Reshaping a nanobody against a polymer-forming cytoskeletal protein

The starting design is a 126-residue nanobody with no reliably predicted position on its target, a polymer-forming cytoskeletal protein from Alphaproteobacteria. Every structure and binding outcome here comes from prediction rather than measurement.

Target: MSEITYISEELVMEGNLDSAGSSVVVAGRFKGELRAKDVLLEANSIFDGNLIADKVTLGGLVKGEVAANTLNVASSAKVEGNLKTNALSIDLGAEVSGSITRIS

Starting nanobody: EVQLLESGGGLVQAGDSLRLSCAASGRINKRLIIGWFRQAPGKEREFVAAILLIIDTTYYADSVKGRFTISRDNAKNTVYLQMNSLKPEDTAIYYCAALFLHYRINPDKPDEWNYWGQGTQVTVSS

Predicted complex (target, then binder):
Amino acid sequence: MSEITYISEELVMEGNLDSAGSSVVVAGRFKGELRAKDVLLEANSIFDGNLIADKVTLGGLVKGEVAANTLNVASSAKVEGNLKTNALSIDLGAEVSGSITRIS
Amino acid sequence: EVQLLESGGGLVQAGDSLRLSCAASGRINKRLIIGWFRQAPGKEREFVAAILLIIDTTYYADSVKGRFTISRDNAKNTVYLQMNSLKPEDTAIYYCAALFLHYRINPDKPDEWNYWGQGTQVTVSS
């Protein structure tokens, strides 16, 4: 059974988090590498680094690289960097600066 | 506090489908996890399924994967367990449970769950 990791709004984390097969919800600040099955970056979150997962929802401030089979970019998201995905949904209002490519 | 009310239990034949409902009330927010456990006579409570409301991610025990589906109705704070292809070994009291997100949760452990419903009986005859 997979764990669920929640990084609350008041937390600032830096490093490598590998939660393979698990879910991660980030409401606070994370810098580094994050690997998981499913990841949600909440609207007020700040992420700087590399994010690799099966399903990703971006809701906060994102700088760096994101790779996911399914990627949802919420209206609150501000993304600067490179997105790699096979299935993309971008909500009206999202800000994306950088490249979007298919995983191949 | 969170109150949970199950419904939808009953007696069915093997191979049938049944849908359980769990109505949640009280202090509900998006950081709530709602799930189902079951307890057969003489056995400990075992994890069945859960849904993490903030991202709609679902979790299933191996014994029900592919047959059971957990889902929710945002308008009513209601979570459903659709049980298809029921077997006699699925006979149990089914409990709805809830907990709020905190750092590092293992959802298959009953001790992690803070709120419990009264349970609803599901009986699957041969």

Numbering runs sequentially along each chain, with no antibody scheme. All replacements fall in the nanobody's binding loops, CDR1, CDR2 and CDR3. Each candidate is made from, and compared with, the best design so far, called the parent.

Problem. Do tyrosine in place of Lys30 (CDR1), leucine in place of Ile54 (CDR2) and methionine in place of Leu101 (CDR3) improve predicted binding, or are they a liability?

Solution. They are a predicted liability, so the parent stays. A positive charge goes and two nonpolar side chains change shape, but neither design has a dependable pose to explain the loss.

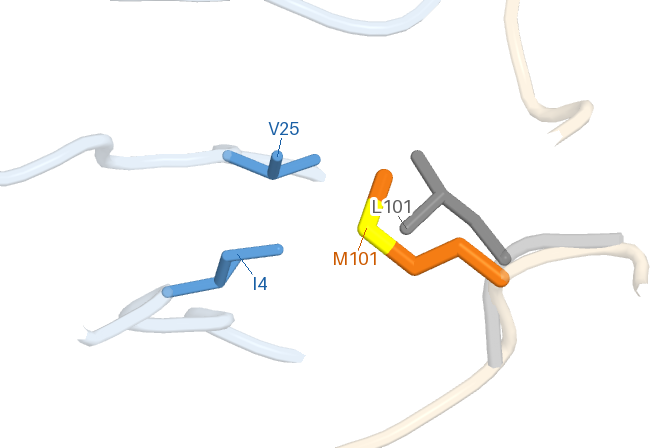
Methionine in place of Leu101, with the parent laid onto the candidate's pose, the old side chain gray, the new one orange and target Ile4 and Val25 blue. Throughout, dashed lines are the polar contacts of just the one model drawn; the discussion ignores those that don't recur across predictions.

Problem. At a best estimate, does aspartate in place of Asn106 (CDR3) strengthen, weaken or preserve binding?

Solution. It preserves it, by this prediction, and is not adopted. Aspartate keeps roughly asparagine's shape while adding a negative charge, and the nanobody's placement remains uncertain.

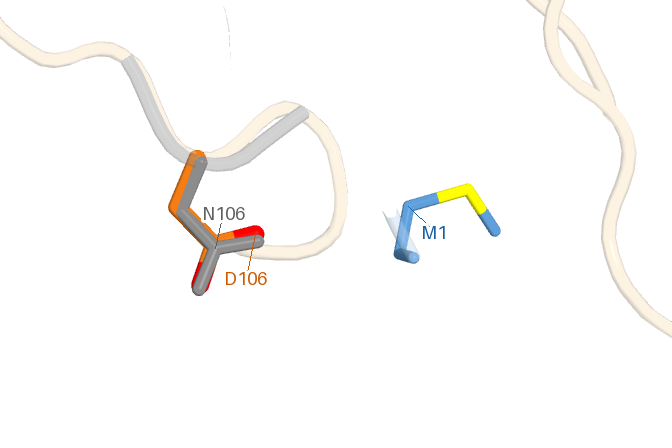
Aspartate in place of Asn106, shown with target Met1.

Problem. Do methionine in place of Tyr59 (CDR2), leucine in place of Ile105 and serine in place of Asp108 (both CDR3) sacrifice predicted binding strength?

Solution. Yes, predicted strength is sacrificed, and the parent stands. The candidate gives up an aromatic ring and a negative charge and shifts a side-chain branch. None of these can be blamed individually.

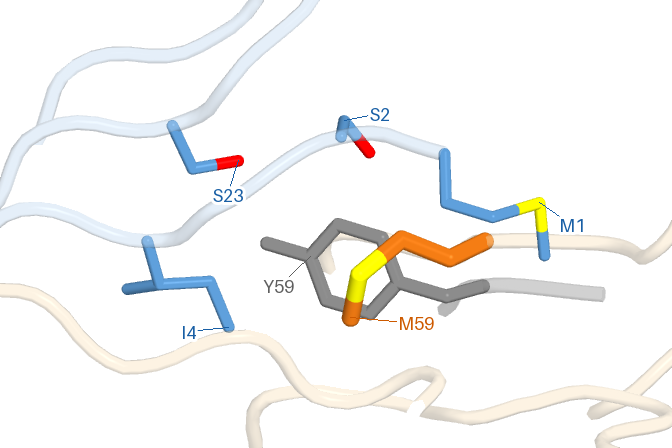
Methionine in place of Tyr59, with target Met1, Ser2, Ile4 and Ser23.

Problem. Do alanine in place of Arg31 (CDR1), isoleucine in place of Leu52 (CDR2) and valine in place of Arg104 (CDR3) help or hinder modelled binding?

Solution. They hinder it in the model and are dropped. Losing the arginines might cost attraction to acidic target residues, though there is no trustworthy pose to confirm that.

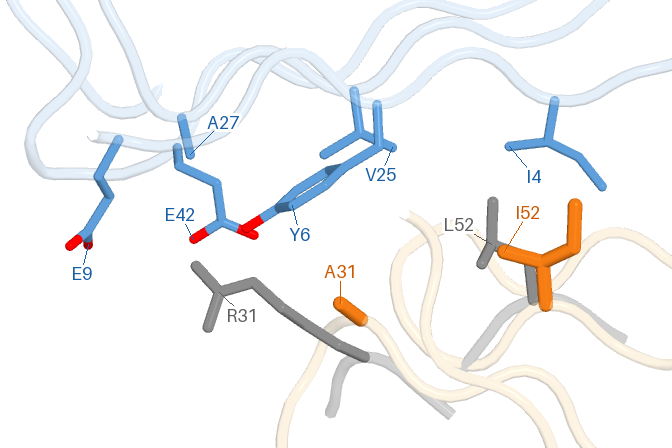
Alanine in place of Arg31 and isoleucine in place of Leu52, with target Ile4, Tyr6, Glu9, Val25 and Glu42.

Problem. Is valine in place of Ile54 (CDR2) expected to strengthen, weaken or preserve binding?

Solution. It is expected to weaken it, so the parent remains. Valine keeps isoleucine's branching with one carbon fewer. With the placement unresolved, no particular contact accounts for the decline.

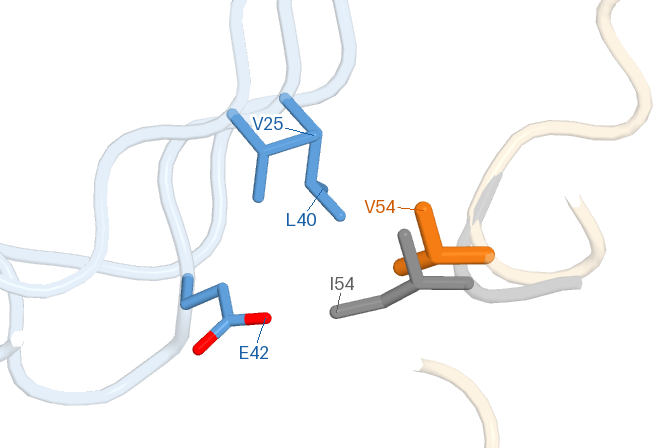
Valine in place of Ile54, with target Val25, Leu40 and Glu42.

Problem. Does aspartate in place of Leu101 (CDR3) sacrifice computed binding strength?

Solution. Yes, computed strength falls, and leucine stays. A short, charged side chain is a poor substitute for a hydrophobic one, which may be the reason, although the pose is still undetermined.

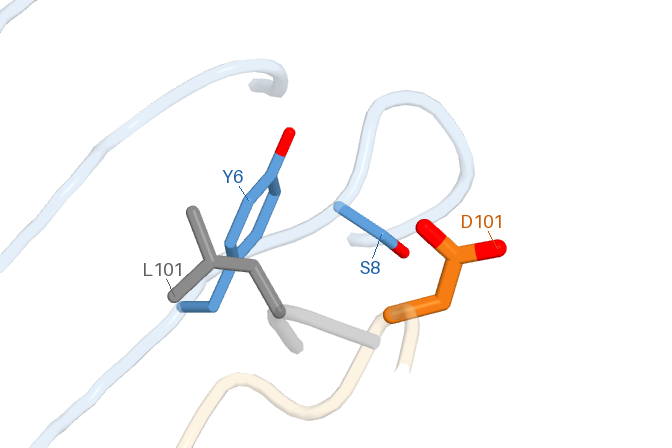
Aspartate in place of Leu101, with target Tyr6 and Ser8 and the parent laid onto the candidate's pose.

Problem. Do valine in place of Ile55, leucine in place of Tyr59 (both CDR2) and lysine in place of Arg104 (CDR3) improve predicted binding, or are they a liability?

Solution. They are predicted to be a liability and are discarded. Each makes a side chain smaller without altering its charge, but no reliable contacts reveal which matters.

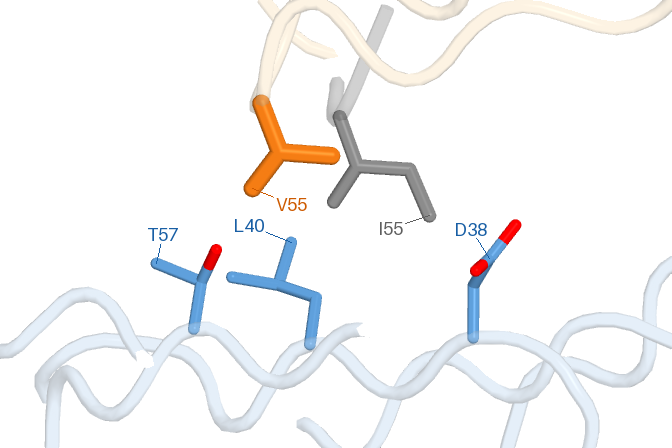
Valine in place of Ile55, with target Asp38, Leu40 and Thr57.

Problem. By your best estimate, does isoleucine in place of Leu101 (CDR3) strengthen, weaken or preserve binding?

Solution. It weakens it, by this prediction, and leucine is retained. The two are isomers, so the result suggests that shape matters here as well as hydrophobicity, even without a settled pose.

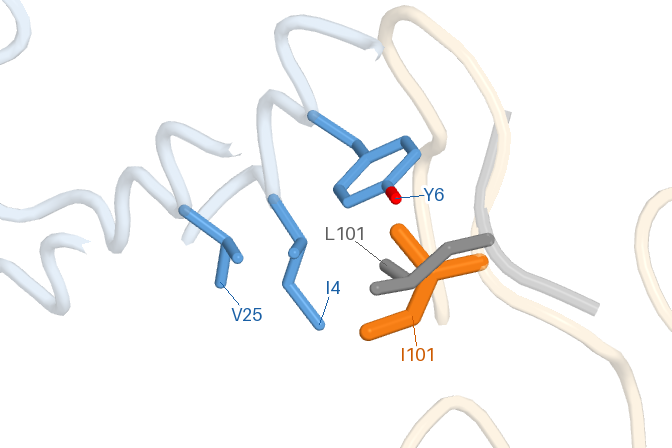
Isoleucine in place of Leu101, with target Ile4, Tyr6 and Val25.

Problem. Do valine in place of Ile54 (CDR2), glycine in place of Tyr103 and alanine in place of Asp108 (both CDR3) sacrifice predicted binding strength?

Solution. No, predicted strength improves, and this candidate becomes the parent. The nanobody now takes a well-defined position. Its Val54 rests against target Leu40, its Ala108 meets target Met1, and its Gly103 forms a backbone-to-backbone hydrogen bond with target Tyr6, which lies in a strand.

Glycine's flexibility and lack of bulk may let CDR3 draw alongside that strand. The same valine did harm on its own, which points toward the CDR3 replacements or the combination, without isolating any one.

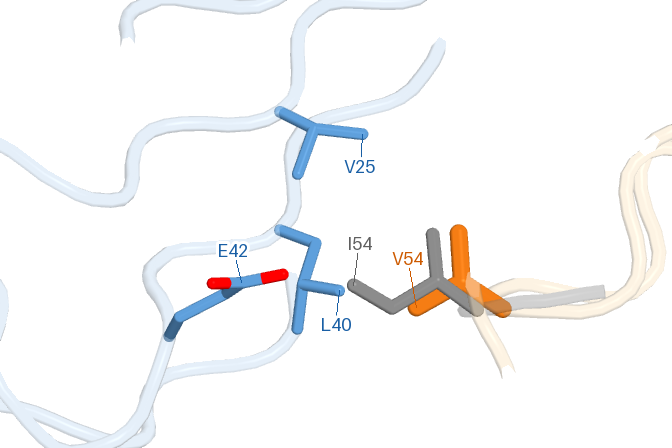
Valine in place of Ile54, with target Val25, Leu40 and Glu42.

Problem. Does methionine in place of Ile55 (CDR2) improve modelled binding, or is it a liability?

Solution. It improves modelled binding greatly and is carried forward. Isoleucine lies against target Leu40, with a backbone hydrogen bond to the target's Lys55. Methionine gives up that bond but spreads across target Val25, Asp38, Val39 and Leu40. Its longer, unbranched, flexible side chain probably follows this largely hydrophobic strand surface better than isoleucine can.

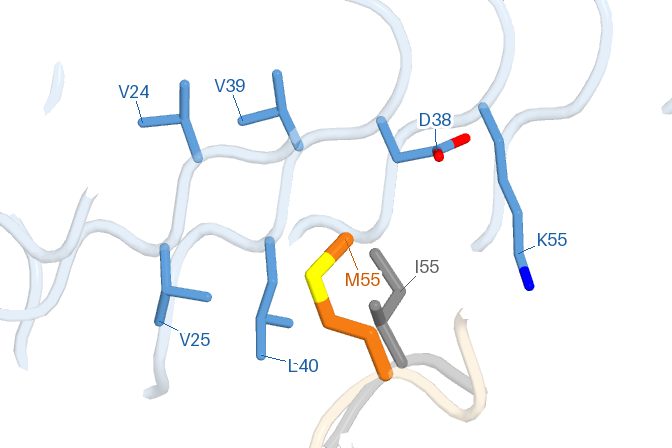
Methionine in place of Ile55, with target Val24, Val25, Asp38, Val39, Leu40 and Lys55.

Problem. In this parent, would you estimate that isoleucine in place of Leu101 (CDR3) strengthens, weakens or preserves binding?

Solution. It weakens predicted binding, so leucine stays. Leucine nestles against target Ile4, Tyr6 and Val25, whereas isoleucine loses the Ile4 contact. Branching nearer the backbone apparently leaves it unable to span the whole patch.

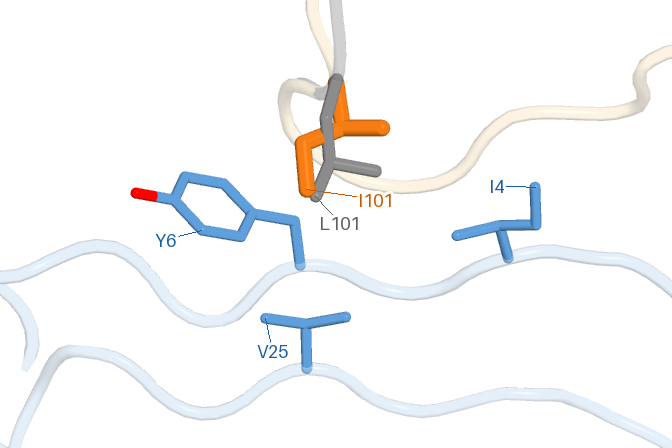
Isoleucine in place of Leu101, with target Ile4, Tyr6 and Val25.

Problem. Do lysine in place of Arg31 (CDR1), lysine in place of Thr57 (CDR2) and aspartate in place of Asn106 (CDR3) sacrifice computed binding strength?

Solution. No, computed strength is roughly preserved, and the parent is unchanged. The nanobody's Lys31 keeps arginine's hydrogen bond and packing with target Tyr6 but loses its salt bridges to target Glu9 and Glu42. Its Lys57 gains packing and a salt bridge with target Asp38, which threonine only grazes. Its Asp106 sits near the like charge of target Glu3, and its Leu52 comes to rest on target Ile4. The gains and losses plausibly cancel.

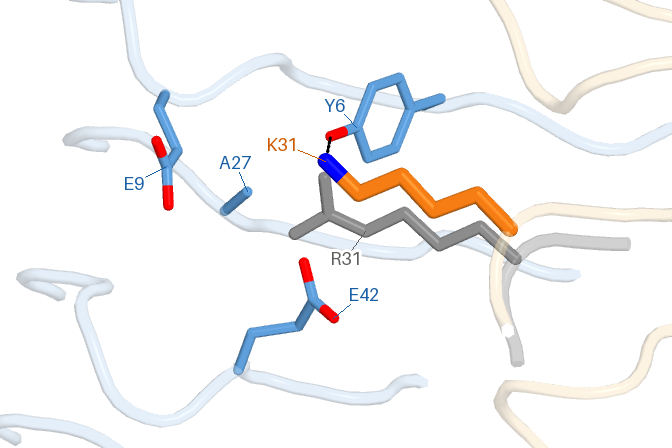
Lysine in place of Arg31, with target Tyr6, Glu9, Ala27 and Glu42.

Problem. Does threonine in place of Arg104 (CDR3) improve predicted binding, or is it a liability?

Solution. Neither; it is predicted to be neutral, and arginine stays. Both side chains lean on target Glu3. Threonine trades the salt bridge there for a hydrogen bond to target Thr5, while the nanobody's Pro107 gains contact with target Met1. The charge seems dispensable when other contacts compensate.

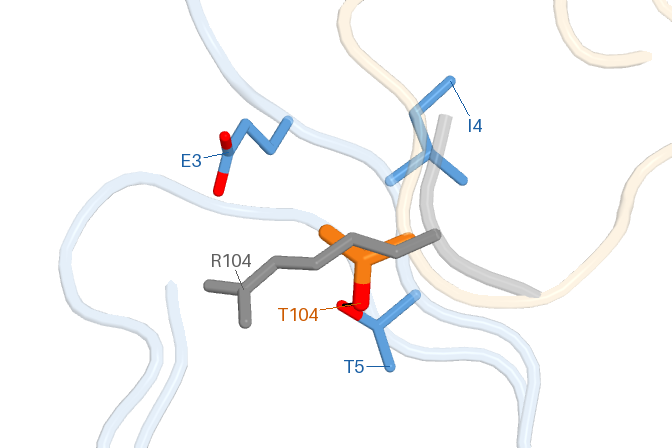
Threonine in place of Arg104, with target Glu3, Ile4 and Thr5.

Problem. Are glutamine in place of Arg31 (CDR1), histidine in place of Leu101 and serine in place of Asn106 (both CDR3) expected to strengthen, weaken or preserve binding?

Solution. They are expected to weaken it severely and are rejected. The nanobody can no longer be placed reliably. Glutamine lacks the charge that pairs arginine with target Glu9 and Glu42, and histidine brings polarity to where leucine covers target Ile4, Tyr6 and Val25. These seem likelier causes than losing asparagine, which only brushes target Met1 and Glu3, but the effects cannot be separated.

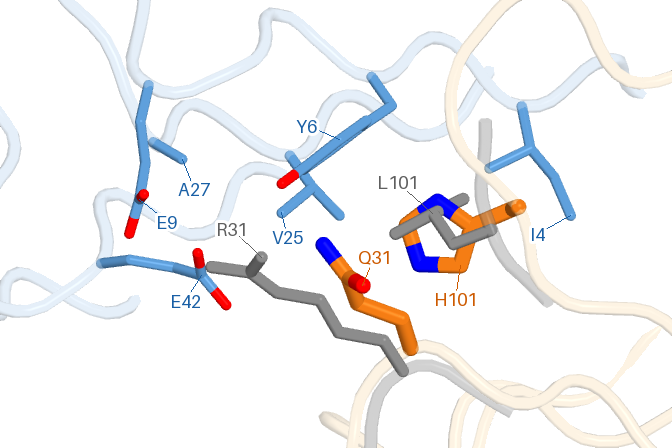
Glutamine in place of Arg31 and histidine in place of Leu101, laid onto the parent's pose, with target Ile4, Tyr6, Glu9, Val25 and Glu42.

Problem. Do valine in place of Ile33 (CDR1), serine in place of Gly103 and tyrosine in place of Ile105 (both CDR3) sacrifice modelled binding strength?

Solution. Yes, modelled strength drops sharply, and the parent is kept. The candidate has no dependable pose. In the parent, Ile33 only skims target Ile4, while Gly103 and Ile105 bond backbone to backbone with target Tyr6 and Ile4, respectively. Larger side chains at these CDR3 positions may disrupt that pairing, though none of these replacements is tested alone.

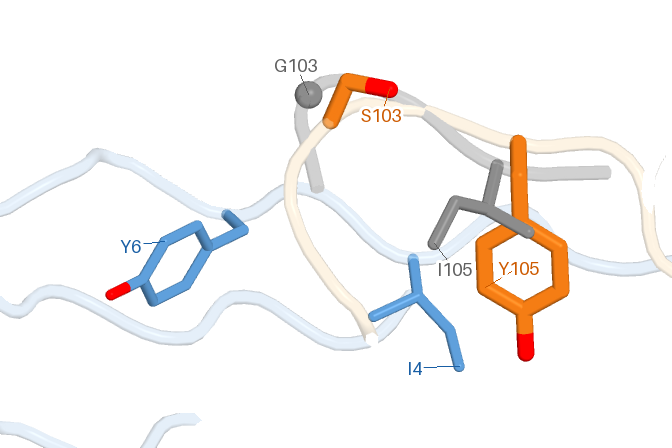
Serine in place of Gly103 and tyrosine in place of Ile105, with target Ile4 and Tyr6.

Problem. Does aspartate in place of Asn106 (CDR3), alone in this parent, help or hinder predicted binding?

Solution. Neither; the prediction is about the same, and the parent holds. Asparagine makes only glancing contact with target Met1 and Glu3. Aspartate puts a negative charge near that glutamate, but any repulsion appears to cost little.

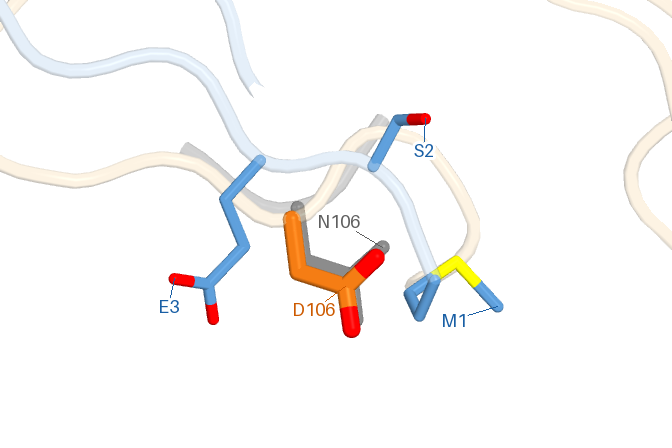
Aspartate in place of Asn106, with target Met1, Ser2 and Glu3.

Problem. At a best estimate, do lysine in place of Thr57 (CDR2), aspartate in place of Asn106 and alanine in place of Pro107 (both CDR3) strengthen, weaken or preserve binding?

Solution. They strengthen it, by this prediction, and all are carried forward. Where threonine hardly reaches target Ser23 and Asp38, lysine lies against Asp38 and forms a salt bridge with it. The nanobody's Asp106 hydrogen-bonds to target Ser2, though it remains near target Glu3. Its Ala107 bonds backbone to backbone with target Ser2, replacing proline's faint contact with that stretch. Elsewhere, the nanobody's Leu52 gains packing on target Ile4, its Arg31 loses the salt bridge to target Glu9, and its Arg104 loses packing on target Glu3.

Alanine has the backbone NH that proline lacks, which may extend the pairing between the chains. The lysine and aspartate gave no net gain earlier, but Arg31 was replaced alongside them, so alanine cannot take sole credit.

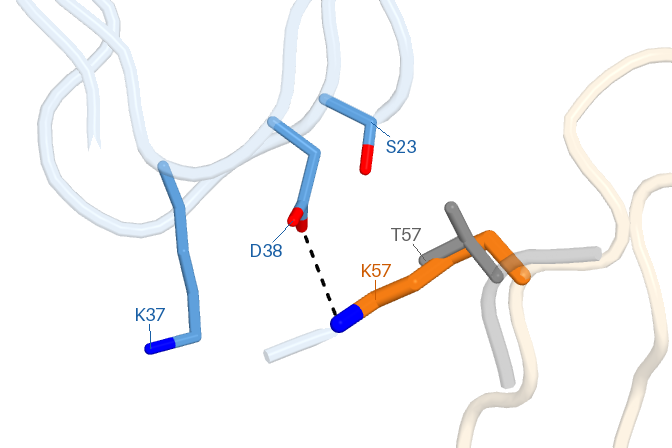
Lysine in place of Thr57, with target Ser23, Lys37 and Asp38.

Problem. Does tryptophan in place of Val54 (CDR2) sacrifice predicted binding strength?

Solution. Yes, a great deal of predicted strength is sacrificed, and valine stays. Valine fits against target Val25 and Leu40, whereas with tryptophan the whole placement becomes uncertain. The large, rigid ring system probably finds no room there.

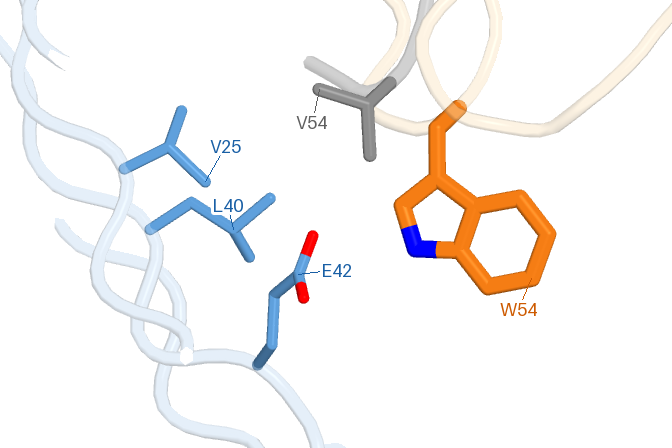
Tryptophan in place of Val54, with target Val25, Leu40 and Glu42.

The best design overall carries Val54, Met55, Lys57, Gly103, Asp106, Ala107 and Ala108. It is predicted to bind far better than the start, through a confidently modelled interface.

Final nanobody: EVQLLESGGGLVQAGDSLRLSCAASGRINKRLIIGWFRQAPGKEREFVAAILLVMDKTYYADSVKGRFTISRDNAKNTVYLQMNSLKPEDTAIYYCAALFLHGRIDAAKPDEWNYWGQGTQVTVSS

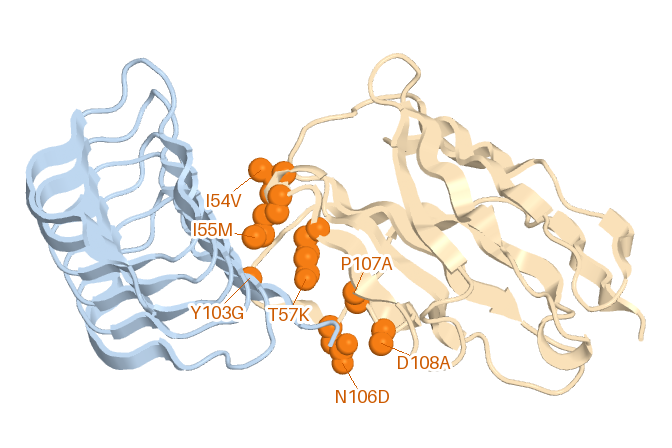
The final complex, with the target pale blue, the nanobody pale orange and the side chains that differ from the start as orange spheres.

Against this target, the predictions favor a CDR3 that pairs its backbone with the N-terminal stretch: nanobody Gly103 with target Tyr6, Ile105 with target Ile4, and Ala107 with target Ser2. Glycine at 103 and a residue with a free backbone NH at 107 appear to suit this arrangement, although both arrive together with other replacements.

They also favor well-fitted nonpolar side chains over target Ile4, Tyr6, Val25 and Leu40. On the nanobody, that means flexible methionine at 55, the clearest single gain, leucine at 101 and a compact residue at 54, with Leu52 and Tyr59 also covering target Ile4. Around this patch, positive side chains meet acidic ones: nanobody Lys30 and Arg31 pair with target Glu42, Lys57 with target Asp38, and Arg104 with target Glu3. There is some latitude, since nanobody position 104 accepts threonine and 106 takes asparagine or aspartate.

The predictions argue against tryptophan at nanobody position 54 and isoleucine or aspartate at 101. Less certainly, because the evidence comes from combined replacements, they also discourage removing the positive charge at 31 or adding bulk at 103 and 105.